# Mutating a minibinder against a beta-galactosidase domain

The binder covers a mostly beta-strand surface on the C-terminal domain of beta-galactosidase from Nesterenkonia massiliensis. Aromatic and aliphatic side chains lie there alongside charged residues and loops.

Target sequence: MDKVLTEAGISSLRSSLLAQTPEHLHADVEMVRRQSAETSYLFVLNHNDGPVTVTADGEDLLSGEPAETGLTVPAGGVAVIAT

Starting binder, 94 residues: LAAILFLARALALFSTTTTTDDEEMELIEEMEEEIDENIEEEENEIIRDLLRLLKRVLRRAKRNRRARRFVPAYFKAAAAVFRREAEEEEEEEQ

A model of the two together, with the target as the first chain:
């Protein structure tokens, strides 16, 4: 997935969301976006053995913390960021 | 409404299970059936879509034992979304 986005020169939204996360960890972060008429939800799965940081508009519904300055997703953890 | 109750039951089962692989497989299959029933009853489009996502997560967990560790976390995330959507629906009815 990352290879396709890089090769095509298409927007690297994924790279922006993981800008605070070392690049070697990006491949093991799974992201799924679902959208209602009023709210966009971003599910983040961290398959790494250590934490990663996701930077996105909105707040994580599980912790209640904003993700704008970086939200830590623990090893093997999940977050759902609502915009 | 029924989807929220289903998720609460599913989370309790997965959070307390220390069972065999066969018991986990049976639980996953039962949950897939209940998800199909909830999809048919649910009128909220995002909830139905999330139920389909959960079904896909469960199918992955059946094929890949390492993926099973994410099942409780996905259910927690879906439950939070379901509560958010249910609150918005109640506000509309008032």
């Amino acid at each position: 997935m990352d290879k396709v986005l890089t090769e095509a020169g298409i927007s690297s939204l994924r790279s922006s969301l993981l800008a605070q996360t070392p690049e070697h960890l990006h491949a093991d972060v799974e992201m799924v976006r679902r959208q209602s008429a009023e709210t966009s939800y971003l599910f983040v799965l961290n398959h790494n053995d250590g934490p990663v940081t996701v930077t996105a508009d909105g707040e994580d519904l599980l912790s209640g913390e904003p993700a704008e300055t970086g939200l830590t997703v623990p090893a093997g953890g999940v977050a759902v960021i609502a915009t | 409404l029924a989807a929220i109750l289903f998720l609460a039951r599913a989370l309790a089962l997965f959070s307390t299970t220390t069972t065999t692989d066969d018991e986990e497989m049976e639980l996953i299959e039962e949950m897939e059936e209940e998800i199909d029933e909830n999809i048919e009853e649910e009128e909220n489009e995002i909830i139905r879509d999330l139920l389909r996502l959960l079904k896909r997560v469960l199918r992955r967990a059946k094929r890949n034992r390492r993926a099973r560790r994410f099942v409780p976390a996905y259910f927690k995330a879906a439950a939070a979304v379901f509560r958010r959507e249910a609150e918005e629906e109640e506000e509309e009815e008032q």

The binder's third and fourth helices meet a hydrophobic patch that includes target Tyr41, Phe43, Leu45, Val78 and Val80. All structures and binding outcomes here are computational estimates, and none has been measured. Each mutant is made from, and compared with, the running best, initially the starting binder.

## D49P/E85D

What do a proline in helix 3 and a shorter acid in helix 4 do?

They are predicted to weaken binding and are dropped. Binder Asp49 forms a salt bridge with target Arg34, and binder Glu85 hydrogen-bonds to target Tyr41. The mutant cannot be placed reliably. Proline removes the charge and may distort the helix, while aspartate may fall short of the tyrosine.

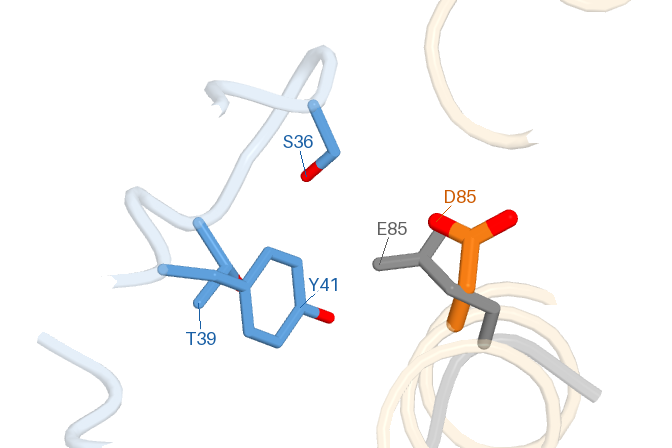
E85D beside target Ser36, Thr39 and Tyr41, with the old side chain gray, the new one orange and target residues blue. Each close-up shows one of several predicted models, with close polar atoms joined by dashes; the description keeps to bonds found in a majority of the models.

## A77Y

How does tyrosine fare in place of an alanine in helix 4?

It comes out far behind in the prediction and is discarded. Binder Ala77 rests against target Phe43 and Val80. No dependable complex emerges with tyrosine, suggesting that the space fits a methyl group but not a ring.

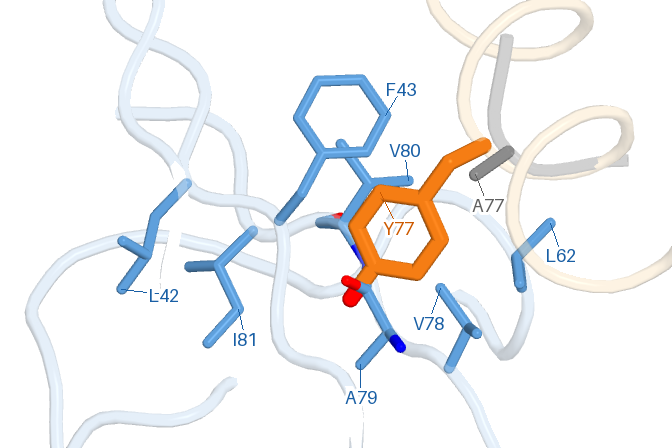
A77Y, overlaid on the earlier design's pose, near target Phe43, Leu62, Val78 and Val80.

## A73W/E92H

What follows from putting tryptophan and histidine into helix 4?

Predicted binding is about the same, so the running best stands. Binder Trp73 touches target Val78, as alanine does. Binder His92 packs against and hydrogen-bonds to target Glu38, replacing an acid beside an acid. Elsewhere, binder Arg56 swaps proximity to target Arg34 for a salt bridge with target Glu30, while binder Tyr74 loses target Leu45. Gains and losses may cancel.

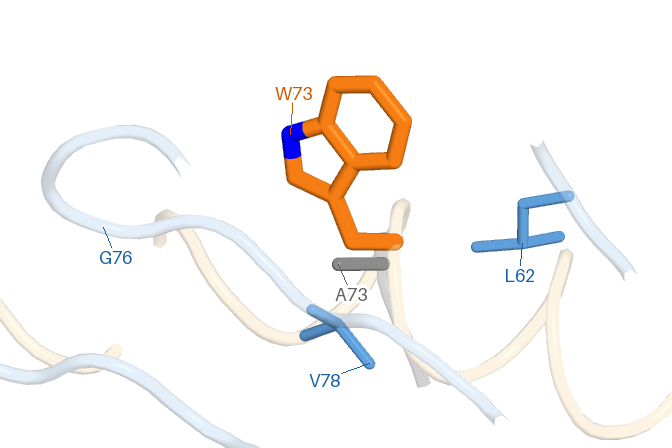
A73W with target Leu62, Gly76 and Val78.

## L50F/L53F

What if two leucines in helix 3 become aromatic?

The mutant comes out roughly level in the prediction and is not kept. Binder Phe50 retains leucine's contacts with target Arg34 and Phe43. Binder Phe53 settles against target Val32 and Phe43, which leucine only grazes, while binder Phe70 loses target Asn46. The added bulk brings no evident net benefit.

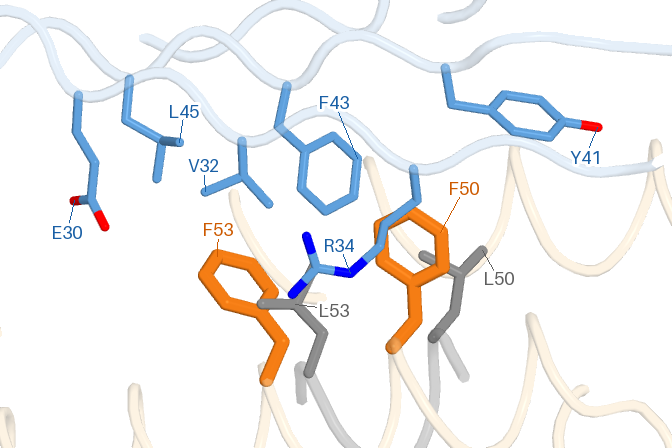
L50F/L53F with target Val32, Arg34, Tyr41 and Phe43.

## A77R

How does a flexible, charged side chain do at binder position 77?

Arginine is predicted to weaken binding greatly, so alanine stays. The mutant has no trustworthy bound arrangement. Replacing the methyl group against target Phe43 and Val80 probably both crowds the site and buries a charge.

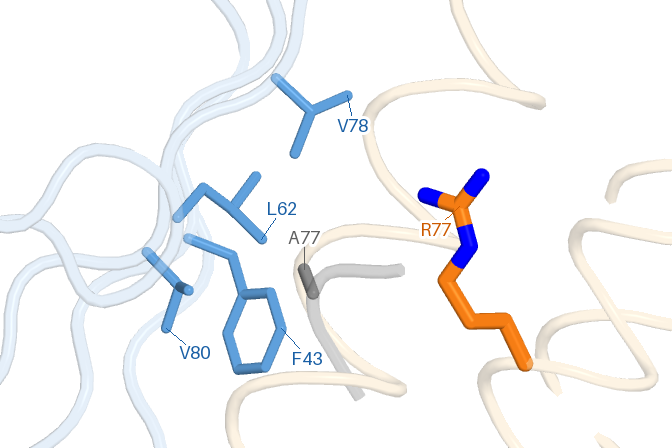
A77R, overlaid on the earlier design's pose, near target Phe43, Leu62, Val78 and Val80.

## K76R/V81I/E85P

What happens when two conservative mutations accompany a proline in helix 4?

The mutant falls behind in the prediction and is set aside. In the running best, binder Lys76 touches target Leu62, while binder Val81 and Glu85 engage target Tyr41. The mutant's placement is too uncertain to read. Proline cannot make glutamate's hydrogen bond and may bend the helix, though its effect is not isolated.

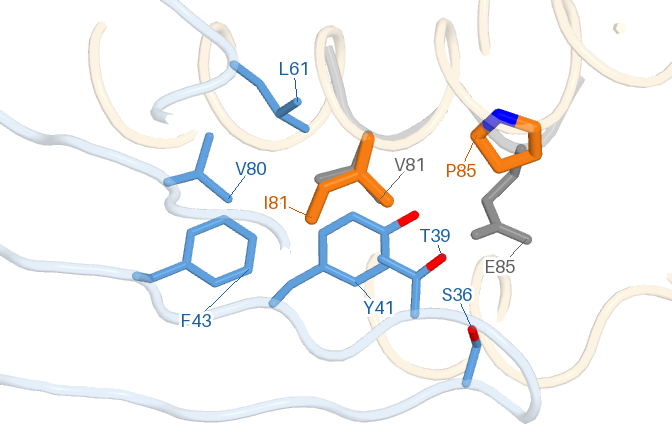
V81I and E85P, overlaid on the earlier design's pose, near target Tyr41, Phe43 and Val80.

## I46L/V57F/E88D

How do two hydrophobic swaps in helix 3 and a shorter acid in helix 4 compare?

Together they are predicted to strengthen binding, and this becomes the running best. Binder Leu46 keeps isoleucine's contacts with target Arg34, Ser36 and Tyr41. Binder Phe57 reaches target Leu45, whereas valine has no lasting contact. Binder Asp88 remains near the negative target Glu38 but adds a hydrogen bond to target Thr39. Either new contact could help, and the credit cannot be divided.

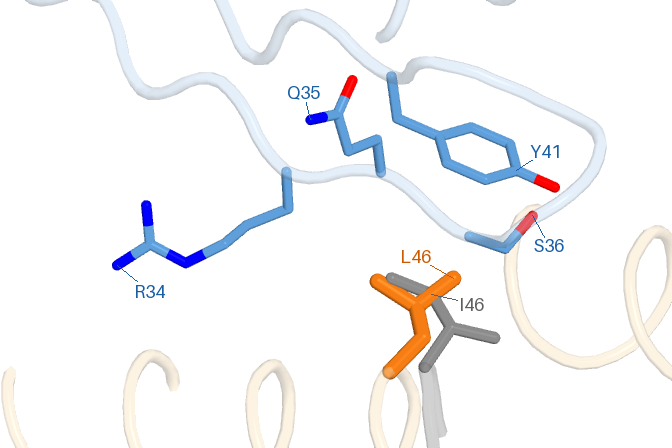
I46L with target Arg34, Gln35, Ser36 and Tyr41.

## N64S

What does a smaller polar residue do in a binder loop?

It comes out far ahead in the prediction and is carried forward. Neither asparagine nor serine consistently touches the target. Binder Lys76 picks up contact with target Leu62, but that hardly explains so large a gain. Serine may favor a loop shape that positions the helices better.

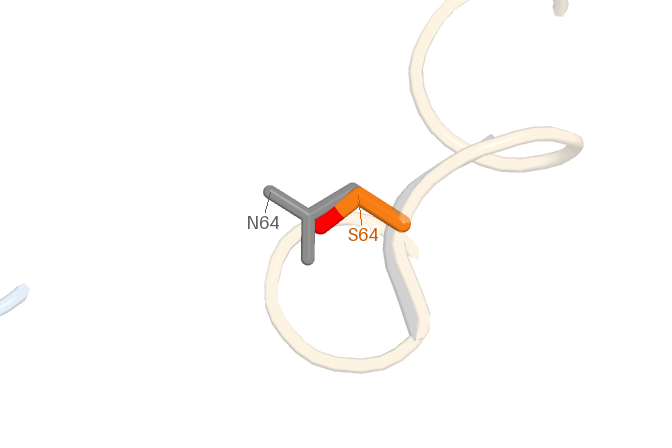
N64S, with no target residue near enough to draw.

## A73V/A77W

What comes of enlarging two alanines in helix 4 together?

Predicted binding weakens sharply, and neither mutation is kept. Binder Ala73 lies against target Val78, and binder Ala77 against target Phe43 and Val80. The mutant yields no reliable complex. Given the tyrosine and arginine results, crowding at position 77 is the likelier cause.

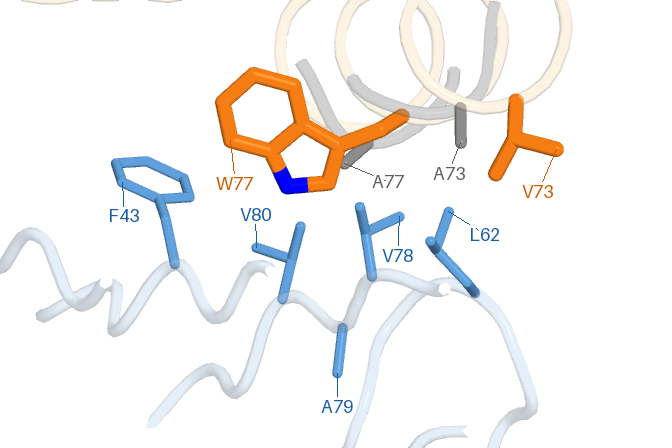
A73V/A77W with target Phe43, Leu62, Val78 and Val80.

## F70Q

How does an amide compare with a ring early in helix 4?

Glutamine lands far behind in the prediction and is dropped. Binder Phe70 contacts target Leu45, Asn46, His47, Gly76 and Val78. Glutamine hydrogen-bonds to target His47 and the Asn46 backbone but gives up Leu45 and Val78. Binder Leu50 also loses target Arg34. The new hydrogen bonds apparently do not repay the lost packing.

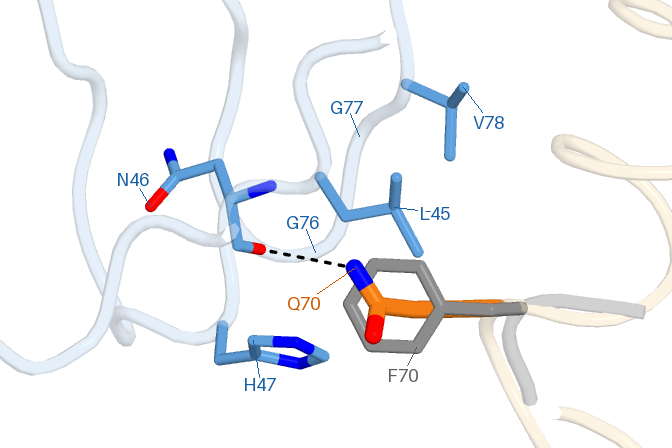
F70Q with target Leu45, Asn46, His47, Gly76 and Val78.

## R60K/E85K/E92R

What if an arginine becomes lysine and two acids become bases?

Binding is predicted to weaken greatly, leaving the running best in place. Binder Lys60 preserves the salt bridge to target Glu30. Binder Arg92 finds no steady partner, despite being opposite in charge to target Glu38. Binder Lys85 loses glutamate's hydrogen bonds to target Ser36 and Tyr41, a plausible cause, although packing also thins at binder Leu46, Ala80 and Val81.

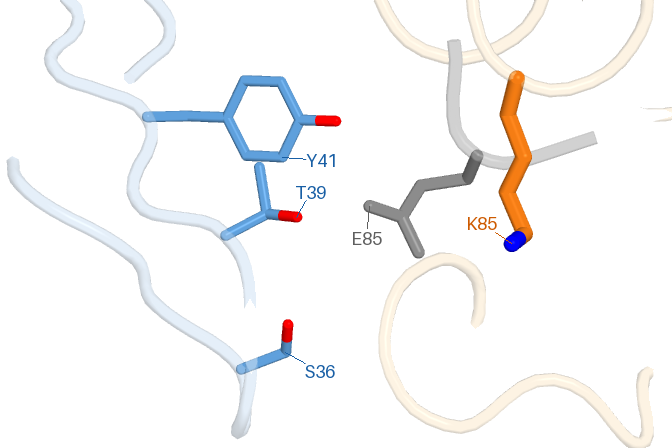
E85K with target Ser36, Thr39 and Tyr41.

## L53M

What does an unbranched side chain do at binder position 53?

It leaves predicted binding essentially unchanged, and leucine is retained. Leucine here touches target Val32, and methionine adds target Phe43. Its flexibility may let it fit, but an extra contact need not bring a gain.

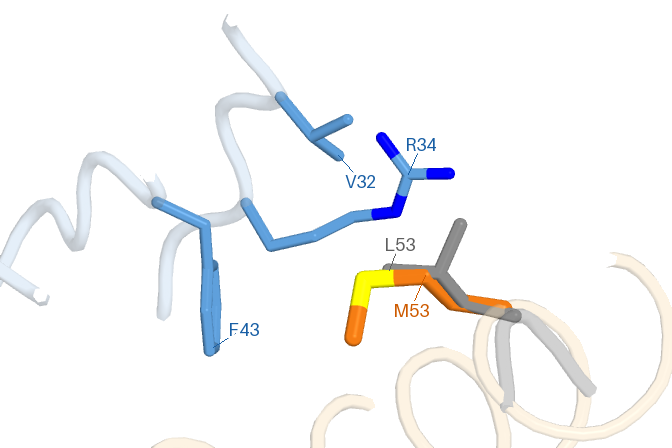
L53M with target Val32, Arg34 and Phe43.

## R56W

How does tryptophan fare in place of an arginine in helix 3?

It comes out far behind in the prediction and is discarded. Binder Arg56 sits near the similarly charged target Arg34. Tryptophan removes that pairing but only brushes target Glu30, and binder Lys76 loses target Leu62. These contacts explain little of the drop; a large nonpolar ring may simply suit these charged surroundings poorly.

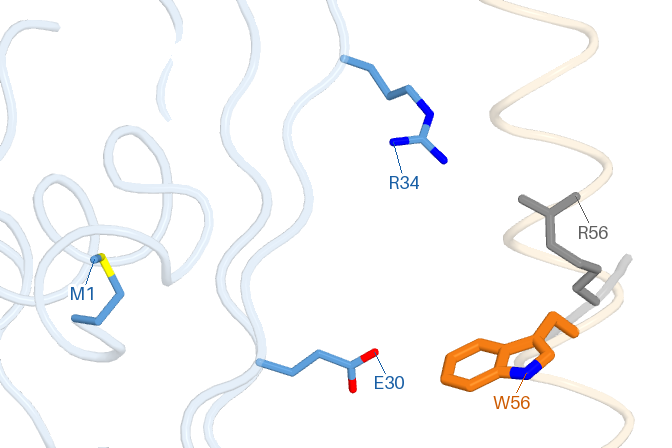
R56W with target Met1, Glu30 and Arg34.

## D49E/F57R/D88F

What results from lengthening one acid, turning a ring into arginine and making another acid aromatic?

The prediction puts this mutant far behind, so it is not kept. Binder Glu49 maintains the salt bridge to target Arg34, though binder Leu50 loses contact with that arginine. Binder Arg57 trades packing against target Leu45 for a salt bridge with target Glu30. Binder Phe88 leans on target Glu38, whereas aspartate skims target Thr39 and Tyr41. Lost hydrophobic packing may matter, but any of the mutations could contribute.

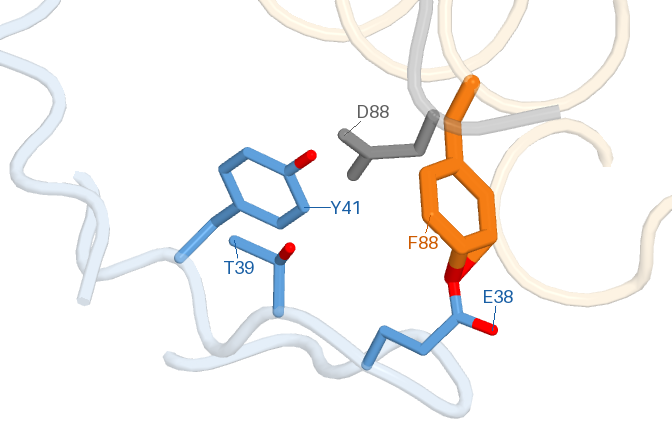
D88F with target Glu38, Thr39 and Tyr41.

## L50S/Y74R

What do serine in helix 3 and arginine in helix 4 do together?

They are predicted to weaken binding severely and are dropped. Binder Leu50 covers target Arg34 and Phe43, and binder Tyr74 covers target Phe43 and Leu45. No convincing bound position emerges for the mutant, plausibly because a small polar residue and a charged one match this hydrophobic patch poorly.

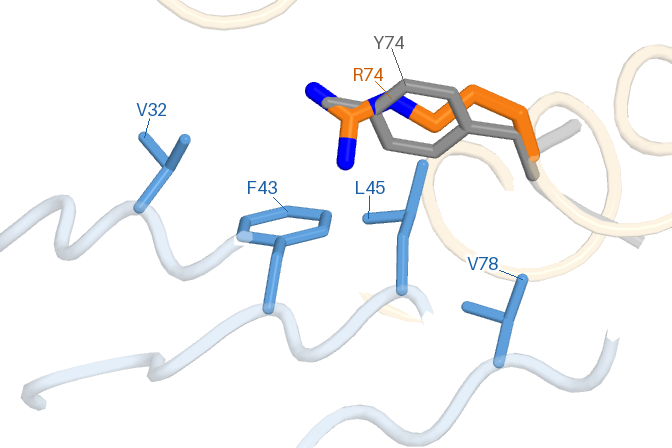
Y74R with target Val32, Phe43, Leu45 and Val78.

## F70M/E92N

How do methionine and asparagine fare toward opposite ends of helix 4?

The pair comes out ahead in the prediction and joins the running best. Unlike glutamine, binder Met70 keeps all of phenylalanine's packing partners. Binder Asn92 replaces a like-charge pairing with a hydrogen bond to target Glu38. Binder Phe57 and Arg66 also gain contact with target His47, and binder Leu53 with target Arg34, while binder Lys76 loses target Leu62. Preserved packing with less repulsion could explain the gain, but neither mutation is tested alone.

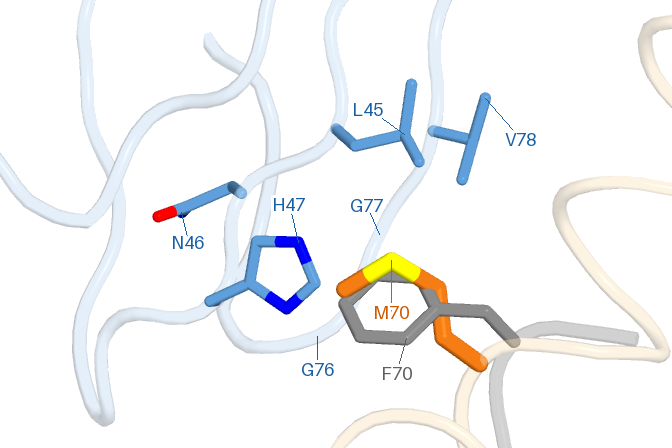
F70M with target Leu45, Asn46, His47, Gly76 and Val78.

## L53F

What does phenylalanine at binder position 53 do on its own?

It is predicted to weaken binding greatly, so leucine stays. The side chain's contact shifts from target Arg34 to Val32, and binder Met70 loses target Asn46. The roughly neutral L50F/L53F result suggests that context matters. Binder Phe57, now one helical turn away, may leave less room for another ring.

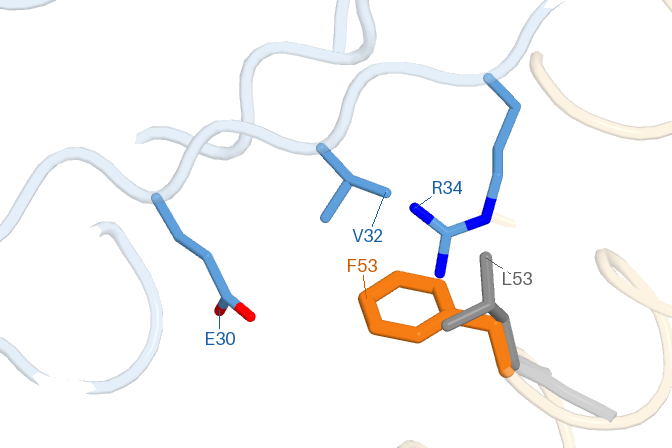
L53F with target Glu30, Val32 and Arg34.

## I46L/V57F/N64S/F70M/E88D/E92N

The best design overall carries these mutations. It comes out far ahead of the starting binder in the prediction, with a confidently modelled interface.

Final sequence: LAAILFLARALALFSTTTTTDDEEMELIEEMEEEIDENIEEEENELIRDLLRLLKRFLRRAKRSRRARRMVPAYFKAAAAVFRREAEDEEENEQ

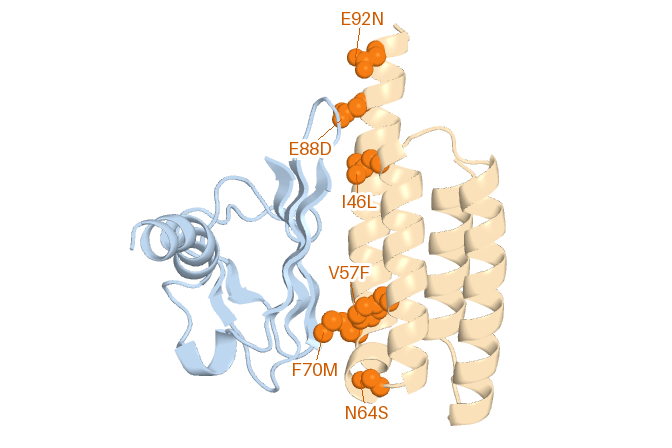
The final complex, with the target pale blue, the binder pale orange and side chains that differ from the start as orange spheres.

The predictions favor a hydrophobic binder face. In helix 3, Leu46, Leu50, Leu53 and Phe57 cover a strip including target Arg34, Tyr41, Phe43 and Leu45. In helix 4, Met70, Tyr74 and Val81 extend that cover to target Val78 and Val80, around a small Ala77.

Polar partners border this face. Binder Asp49 pairs with target Arg34, a base at binder position 60 with target Glu30, binder Glu85 with target Ser36 and Tyr41, and neutral binder Asn92 with target Glu38. The predictions also prefer arginine to tryptophan at binder position 56, and serine to asparagine at loop position 64.

They argue against bulk at binder position 77, glutamine at 70 and, in the final context, phenylalanine at 53. With less certainty, because these mutations come in groups, they also disfavor prolines in the contacting helices, polar replacements at 50, 57 and 74, and any tested substitute for Glu85.